Biochemist: The target is a short-chain dehydrogenase/reductase (SDR) from Alphaproteobacteria.

Target sequence: MPREQKRVLITGAGSGIGRALAIEAANLGMSVAICGRRKSALEATGDLIDARRRPLVISADITIAADRRRIADHIRDKWGALDVLVNNAGVIAGGPLEHVHDDALDRIFQTNVIGPIALTRDLMPLLAVARPSRIVNIGSVFGDIPYPGFSVYSASKFAMRGFSIALRRECERNGISVTYAAPRATKTDAADAFADLIVRSRMQLESPDRVAERIWRAVINGDDSVYPSGPERIYILIQRTFPRLIDWALRRQALSSAG

Starting nanobody sequence: QVQLVESGGGMVQPGGSLRLSCAASGFTFSFYIMSWVRRAPGKGPEWVSDIAGVFGTTWYADSVKGRFTISRDNAKNTLYLQMNSLKPEDTALYYCARIRYTPSGKRVHWGQGTQVTVSS

The predicted pose of the binder on its target:
């Protein structure tokens, strides 16, 4: 079987982690396709990549069925197969639940859950041609540890973690693997959605470059999951086994911050 | 710290062969594209060849296709360039390079180079 280049599609590649993932994929010698809603942002990502490996740019909204078909058609016409799908497109939202309007609620779930699942379904034939192939779902530590002010966002990332685990089991013997990545907040996330959390908790932000390197290392190594190297791993274990300790710790953090 | 050390250069007649080596350290060699770049007397750098780490895919400049073969041994962290059918135009200082792009820009690490001289 020919294995000259791995062909990868990355959603949400116009900024942040998605952009860093596209650049690093090219550094690794992959053939890269990037998609997102803003063509100019995708072209800016392409400008940061070696011209000899410039990515295919597909301006598309993954929440729109016609756009998902167009993505699949473009990949089929150009490559005939897909080795890696990176579901990174998403929206980050915080704030009290009573302030989440219906249109925002719908947009969060369409972008973070329904769109990626539907795109994965539509691309399965192309992933099957390329076996062994891999799906990489970019979640969040909030898909493991729900946090006050991020209830809807946390719900969407829990959904993607559940999808990832179930799909991995479904595809395990069919040559399609699934990696779930749970990054912490990055510097590009911080200005709006996480500002209050950062102040109250003194959260350490991570550069998109390091997140991308960690994810690609995990993908190359064939890992099922990628978590930050900090104390989050311990907190995730506690949340899964003794969630009331997380409840207690969050109450103490709120009292200490006296807000 | 990234370190790249080239070796294997020398003098050779036109039509001859040489094999260059590059010992690499300070990074995960097996993951990344490695490059050969050359600088002829009085000229700027000219890209010669790339090889992907994980996938083994190779790329060559038109001027060297069919004559040069890039390879790597990931267990020994060593990059190679087999140069056959050498021409006087191939005379240059040959560098092993790691070229990596980031959102903030391009980073290049070079070795000190090894001289290849093709002459009668």
């Amino acid at each position: 079987m020919p294995r000259e280049q791995k062909r990868v599609l990355i959603t949400g590649a116009g900024s942040g982690i998605g952009r860093a993932l596209a650049i690093e994929a090219a550094n690794l010698g992959m053939s890269v396709a990037i998609c997102g809603r803003r063509k100019s942002a995708l072209e800016a990502t392409g400008d940061l990549i070696d011209a000899r490996r410039r990515p295919l740019v597909i301006s598309a909204d993954i929440t729109i069925a016609a756009d998902r078909r167009r993505i699949a058609d473009h990949i089929r016409d150009k490559w005939g197969a897909l080795d890696v799908l990176v579901n990174n497109a998403g929206v980050i939202a915080g704030g009290p639940l009573e302030h989440v309007h219906d249109d925002a609620l719908d947009r969060i779930f369409q972008t973070n859950v329904i769109g990626p699942i539907a795109l994965t379904r539509d691309l399965m034939p192309l992933l099957a041609v390329a076996r062994p192939s891999r799906i990489v779902n970019i979640g969040s530590v909030f898909g493991d540890i729900p946090y006050p002010g991020f209830s809807v966002y946390s719900a969407s990332k829990f959904a993607m973690r559940g999808f990832s685990i179930a799909l991995r089991r479904e595809c395990e013997r069919n040559g399609i693997s699934v990696t779930y990545a749970a990054p912490r907040a990055t510097k590009t996330d911080a200005a709006d959605a996480f500002a209050d959390l950062i102040v109250r908790s003194r959260m350490q932000l991570e550069s998109p470059d390091r997140v991308a390197e960690r994810i690609w290392r995990a993908v190359i190594n064939g890992d099922d999951s990628v978590y930050p190297s900090g104390p989050e791993r311990i907190y995730i274990l506690i949340q899964r086994t003794f969630p009331r300790l997380i409840d207690w710790a969050l109450r103490r953090q709120a009292l200490s911050s006296a807000g | 710290q990234v370190q790249l050390v080239e070796s294997g250069g020398g003098m050779v007649q036109p039509g001859g062969s040489l094999r260059l080596s590059c010992a690499a350290s300070g990074f995960t060699f097996s993951f990344y594209i490695m490059s050969w770049v050359r600088r002829a007397p009085g000229k700027g750098p000219e890209w010669v060849s790339d090889i992907a780490g994980v996938f083994g895919t190779t790329w060559y400049a038109d001027s060297v296709k069919g004559r040069f073969t890039i390879s790597r041994d990931n267990a020994k962290n060593t990059l190679y360039l087999q140069m056959n059918s050498l021409k006087p135009e191939d005379t240059a200082l040959y560098y092993c390079a790691r070229i990596r792009y980031t959102p903030s820009g391009k980073r290049v690490h070079w070795g000190q180079g090894t001289q290849v001289t093709v002459s009668s």

All the structures and binding outcomes we discuss are computed, not measured.

What does the first trial, R to P at position 107 of the binder, do?

Structural biologist: The modelled interface improves, so this variant becomes the incumbent, the design that further changes build on. Neither residue at this CDR3 position keeps a steady contact with the target. Elsewhere, binder V54 and F55 gain packing against target L28, while binder Y32 loses its contacts with target E24 and L28. Proline restricts the backbone, so it may act indirectly through loop shape.

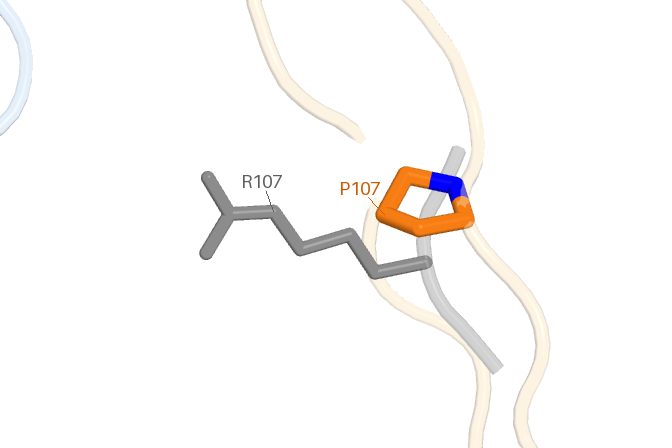
R to P at position 107, old side chain gray and new orange, with no target residue (blue in other close-ups) near enough to draw. In every panel, a dashed line is a polar contact in that particular model; the text goes by what most predictions agree on, which may be fewer bonds.

Biochemist: What about F to D at position 55?

Structural biologist: Predicted binding is far weaker. In CDR2, F55 rests against target K6, L28, G29 and M30 and forms a backbone hydrogen bond with L28. Aspartate instead contacts target R3, E4 and the backbone of K6. A small, charged side chain probably cannot replace the ring on that largely nonpolar patch.

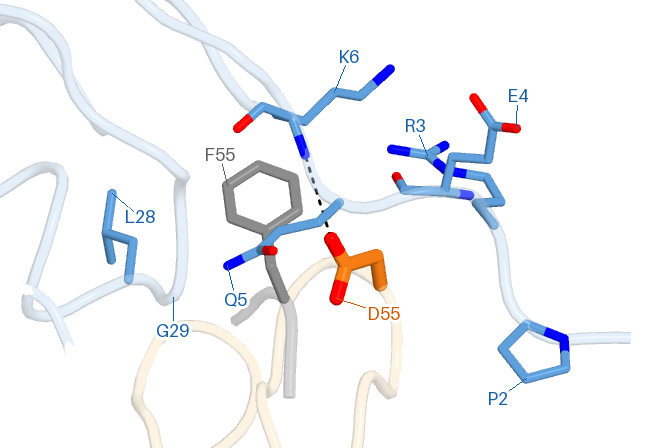
F to D at position 55, with target R3, E4, K6, L28 and G29.

Biochemist: And Y to T at position 101, in CDR3?

Structural biologist: Predicted affinity falls sharply. Tyrosine lies against target N27, I49, D50 and R53, hydrogen bonding to the last two. Threonine keeps the backbone hydrogen bond to target N27 but otherwise touches I23 and L48. It seems too short to reach tyrosine's polar partners.

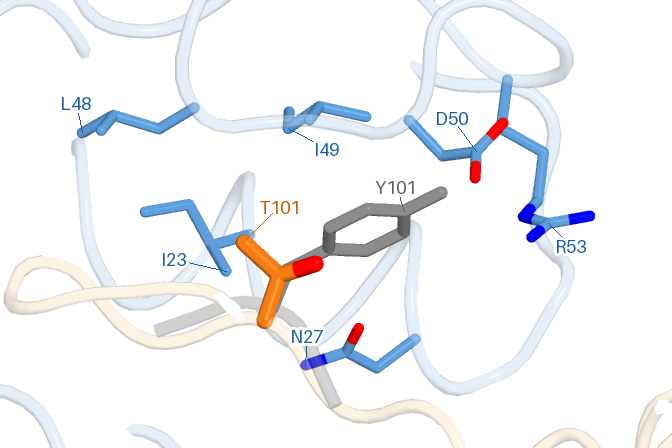
Y to T at position 101, with target I23, N27, L48, I49, D50 and R53.

Biochemist: How does Y to F at position 101 fare?

Structural biologist: It is computed to be strongly unfavorable. The ring still meets target I49 and D50, but the hydrogen bonds to target D50 and R53 disappear, as does a salt bridge from binder K106 to target D50. Since the change removes only the hydroxyl, that group appears to matter greatly.

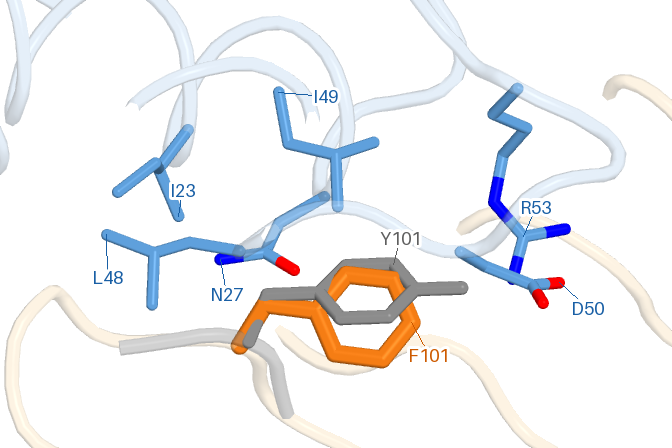
Y to F at position 101, with target N27, I49, D50 and R53.

Biochemist: What happens with T to Y at position 102?

Structural biologist: The modelled interface deteriorates badly. Threonine only grazes target I23 and L48. The tyrosine variant cannot be placed reliably, so its contacts offer no explanation, and crowding by the larger ring is just a possibility.

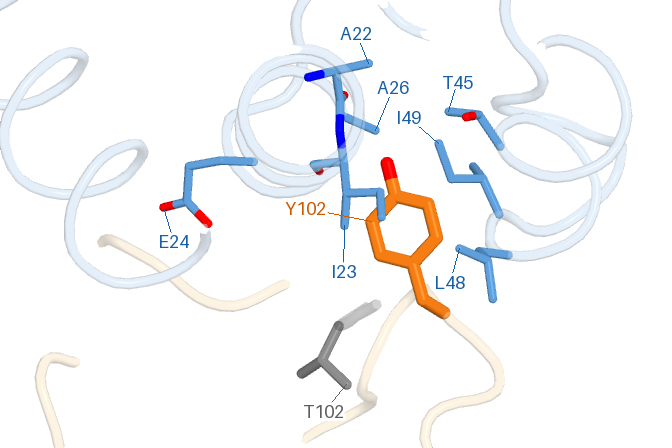
T to Y at position 102, laid onto the earlier design's pose, with target I23, A26, T45 and L48.

Biochemist: And P to V at position 103?

Structural biologist: Predicted affinity rises, and V103 joins P107 in the incumbent. Proline sits against target I23 and D209. Valine contacts target R19, A20 and D209 and adds a backbone hydrogen bond to D209. Unlike proline, it has a backbone NH to donate, which may explain the gain, even though binder Y101 loses its hydrogen bond to target R53.

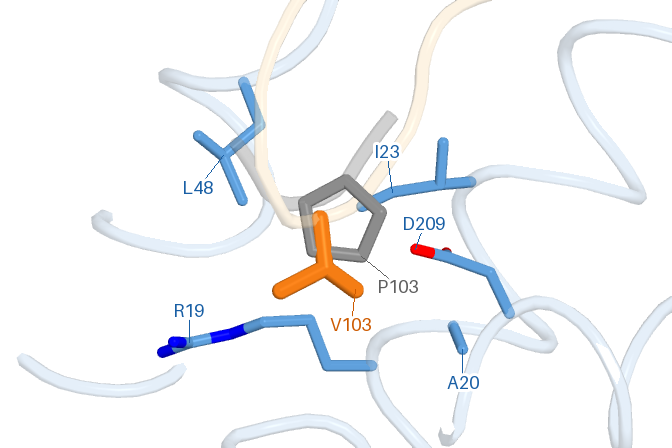
P to V at position 103, with target R19, A20, I23 and D209.

Biochemist: What does F to W at position 55 give?

Structural biologist: Weaker predicted binding. Tryptophan retains target K6 and M30 and reaches I220, but gives up phenylalanine's packing on L28 and G29 and its backbone bond to L28. Aspartate loses those too, which suggests that the patch needs a particular fit as well as a nonpolar side chain.

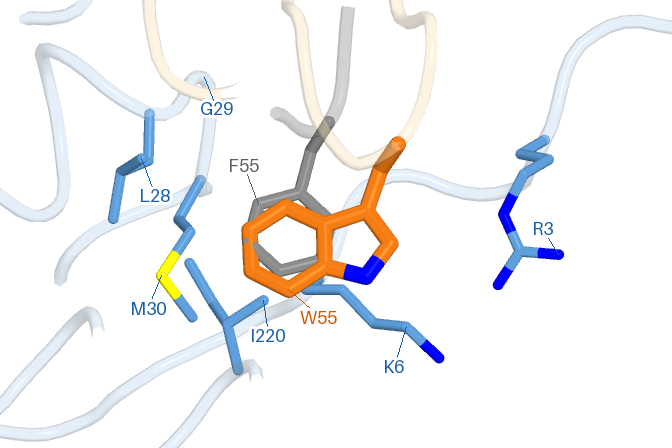
F to W at position 55, with target K6, L28, G29, M30 and I220.

Biochemist: How about A to P at position 52, in CDR2?

Structural biologist: The change is computed to be favorable and is carried forward. Alanine only brushes target N27, L28 and G29, whereas proline nestles against G29 and R53 and makes a backbone hydrogen bond to R3. Binder I51, F55 and G56 also gain contacts with target R3, though some packing elsewhere is lost. Proline may hold the loop in a shape that suits the target's N-terminal segment.

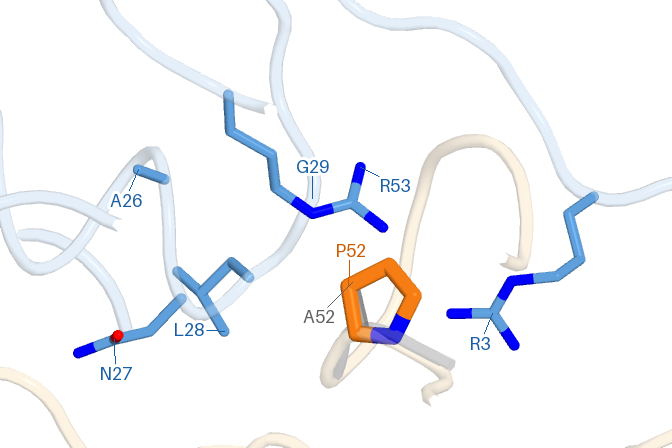
A to P at position 52, with target R3, N27, L28, G29 and R53.

Biochemist: And Y to R at position 101?

Structural biologist: Predicted affinity falls. Arginine keeps the backbone bond to target N27 and forms a salt bridge with E24, but leaves target I49 and D50. All three replacements lose tyrosine's hydrogen bond to target D50, a plausible common cause.

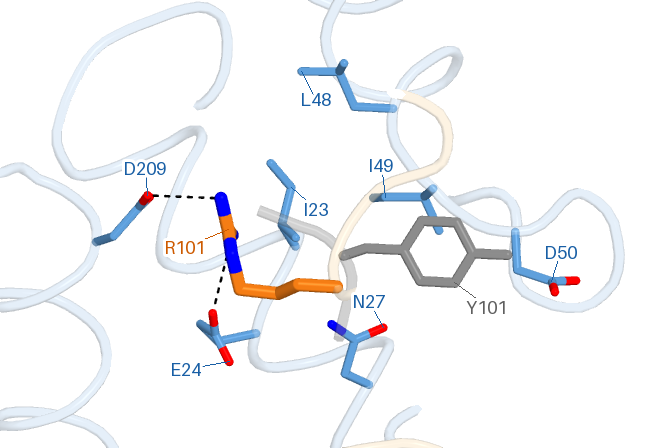
Y to R at position 101, with target E24, N27, I49 and D50.

Biochemist: What comes of R to L at position 100?

Structural biologist: Predicted binding is much weaker. This CDR3 arginine forms salt bridges with target E24 and E213, while leucine makes only glancing contact with E24 and N27. Binder F31 also loses packing on target E24, E213 and W216. An uncharged, greasy side chain is probably a poor partner for these two acids.

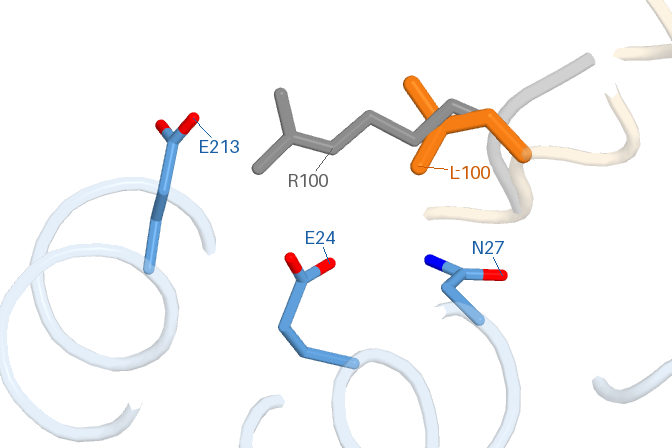
R to L at position 100, with target E24, N27 and E213.

Biochemist: What about G to Y at position 56?

Structural biologist: The modelled interface deteriorates. Glycine's backbone hydrogen bonds to target R3 and E4. Tyrosine leans on R3 but makes neither bond, and binder I51 and P52 lose contacts with that arginine too. CDR2 may need glycine's small size or backbone freedom here.

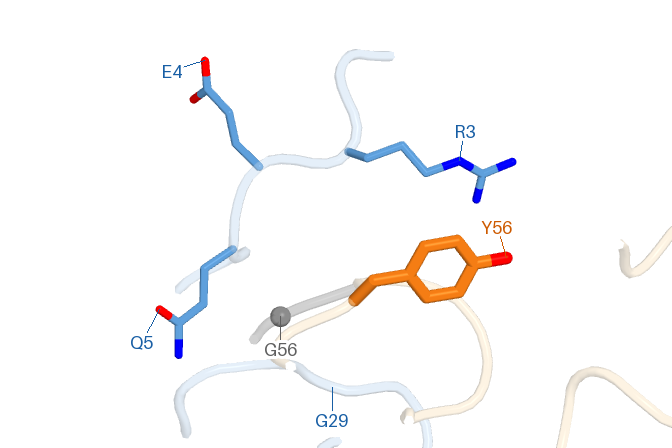
G to Y at position 56, with target R3, E4, Q5 and G29.

Biochemist: And T to R at position 28, in CDR1?

Structural biologist: Predicted affinity is essentially unchanged, so the incumbent stays. Threonine hardly reaches target E213 and R217. Arginine forms a salt bridge with E213 but also lies against the positively charged R217, so attraction and repulsion may cancel.

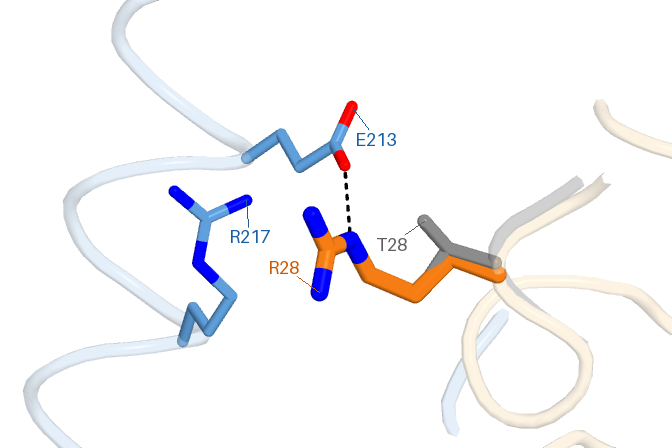
T to R at position 28, with target E213 and R217.

Biochemist: How does V to L at position 103 compare?

Structural biologist: Predicted binding is about the same, and valine is kept. Leucine retains packing on target A20 and D209 and adds R19, I23 and P208, but lacks valine's backbone hydrogen bond to D209. The broader packing may simply offset that loss.

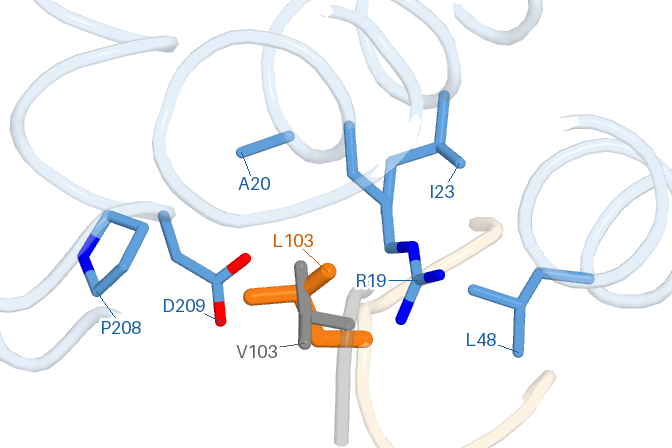
V to L at position 103, with target R19, A20, I23, P208 and D209.

Biochemist: What does R to N at position 100 do?

Structural biologist: It is computed to be unfavorable. The salt bridges to target E24 and E213 vanish, and asparagine finds no lasting contact of its own. It costs less than leucine, but polarity alone seems unable to replace arginine's charge and reach.

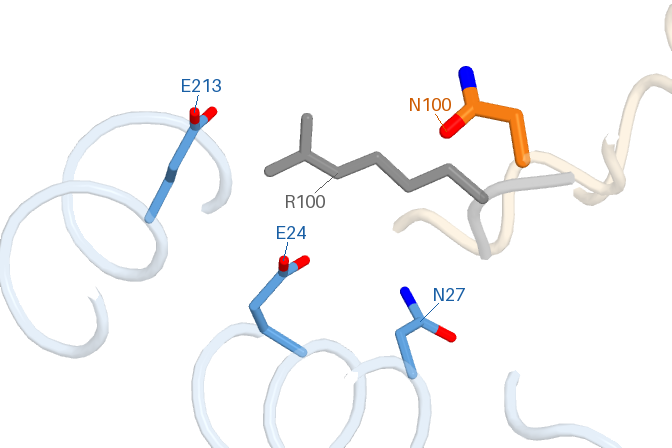
R to N at position 100, with target E24, N27 and E213.

Biochemist: And I to Y at position 51?

Structural biologist: Predicted affinity falls steeply. Isoleucine in CDR2 touches target R3, whereas tyrosine has no stable target contact. Over in CDR1, binder F31 loses packing on target E24, E213 and W216. The bulkier ring may disturb how the loops sit, though the contacts do not establish that.

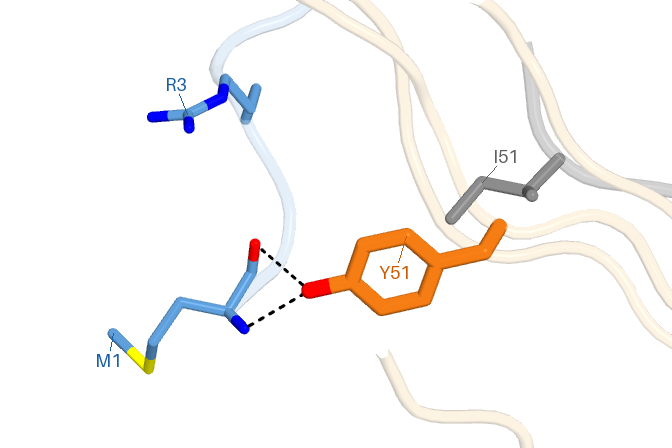
I to Y at position 51, with target M1 and R3.

Biochemist: Which design comes out best overall?

Structural biologist: The incumbent carrying R to P at position 107, P to V at position 103 and A to P at position 52. Its predicted binding is far stronger than the starting design's, and its interface is modelled with confidence.

Final sequence: QVQLVESGGGMVQPGGSLRLSCAASGFTFSFYIMSWVRRAPGKGPEWVSDIPGVFGTTWYADSVKGRFTISRDNAKNTLYLQMNSLKPEDTALYYCARIRYTVSGKPVHWGQGTQVTVSS

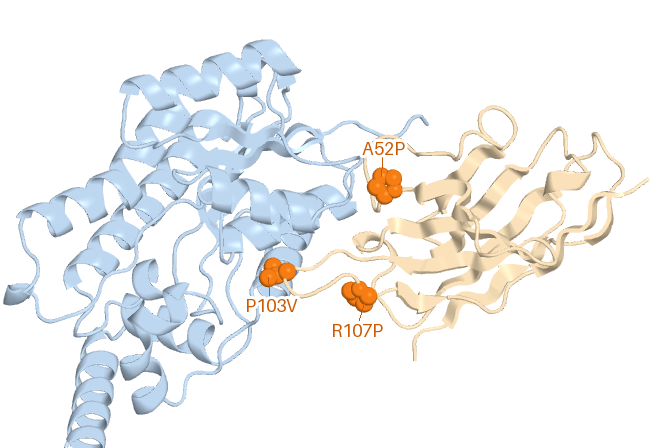
The final complex, target pale blue and binder pale orange, with side chains that differ from the start as orange spheres.

Biochemist: So what does this target want from a binder?

Structural biologist: In CDR3, the predictions favor a long, positive arginine at 100 for target E24 and E213, and tyrosine at 101, with its ring on target I49 and its hydroxyl available to target D50. Position 103 does about equally well with aliphatic valine or leucine beside target A20 and D209. Proline is preferred to arginine at 107, apparently for indirect reasons.

In CDR2, they favor phenylalanine at 55 against target K6, L28, G29 and M30, together with isoleucine at 51, proline at 52 and glycine at 56, in a loop whose backbone hydrogen bonds to target R3, E4, N27 and L28. In CDR1, F31 lies across target E24, L28, E213, W216 and R217, although no trial tests it.

The predictions argue against removing the charge at 100 or the hydroxyl at 101, against aspartate or tryptophan at 55, and against bulky tyrosine at 51, 56 or 102. Nor do they reward a new salt bridge that displaces existing contacts or sits beside a like charge.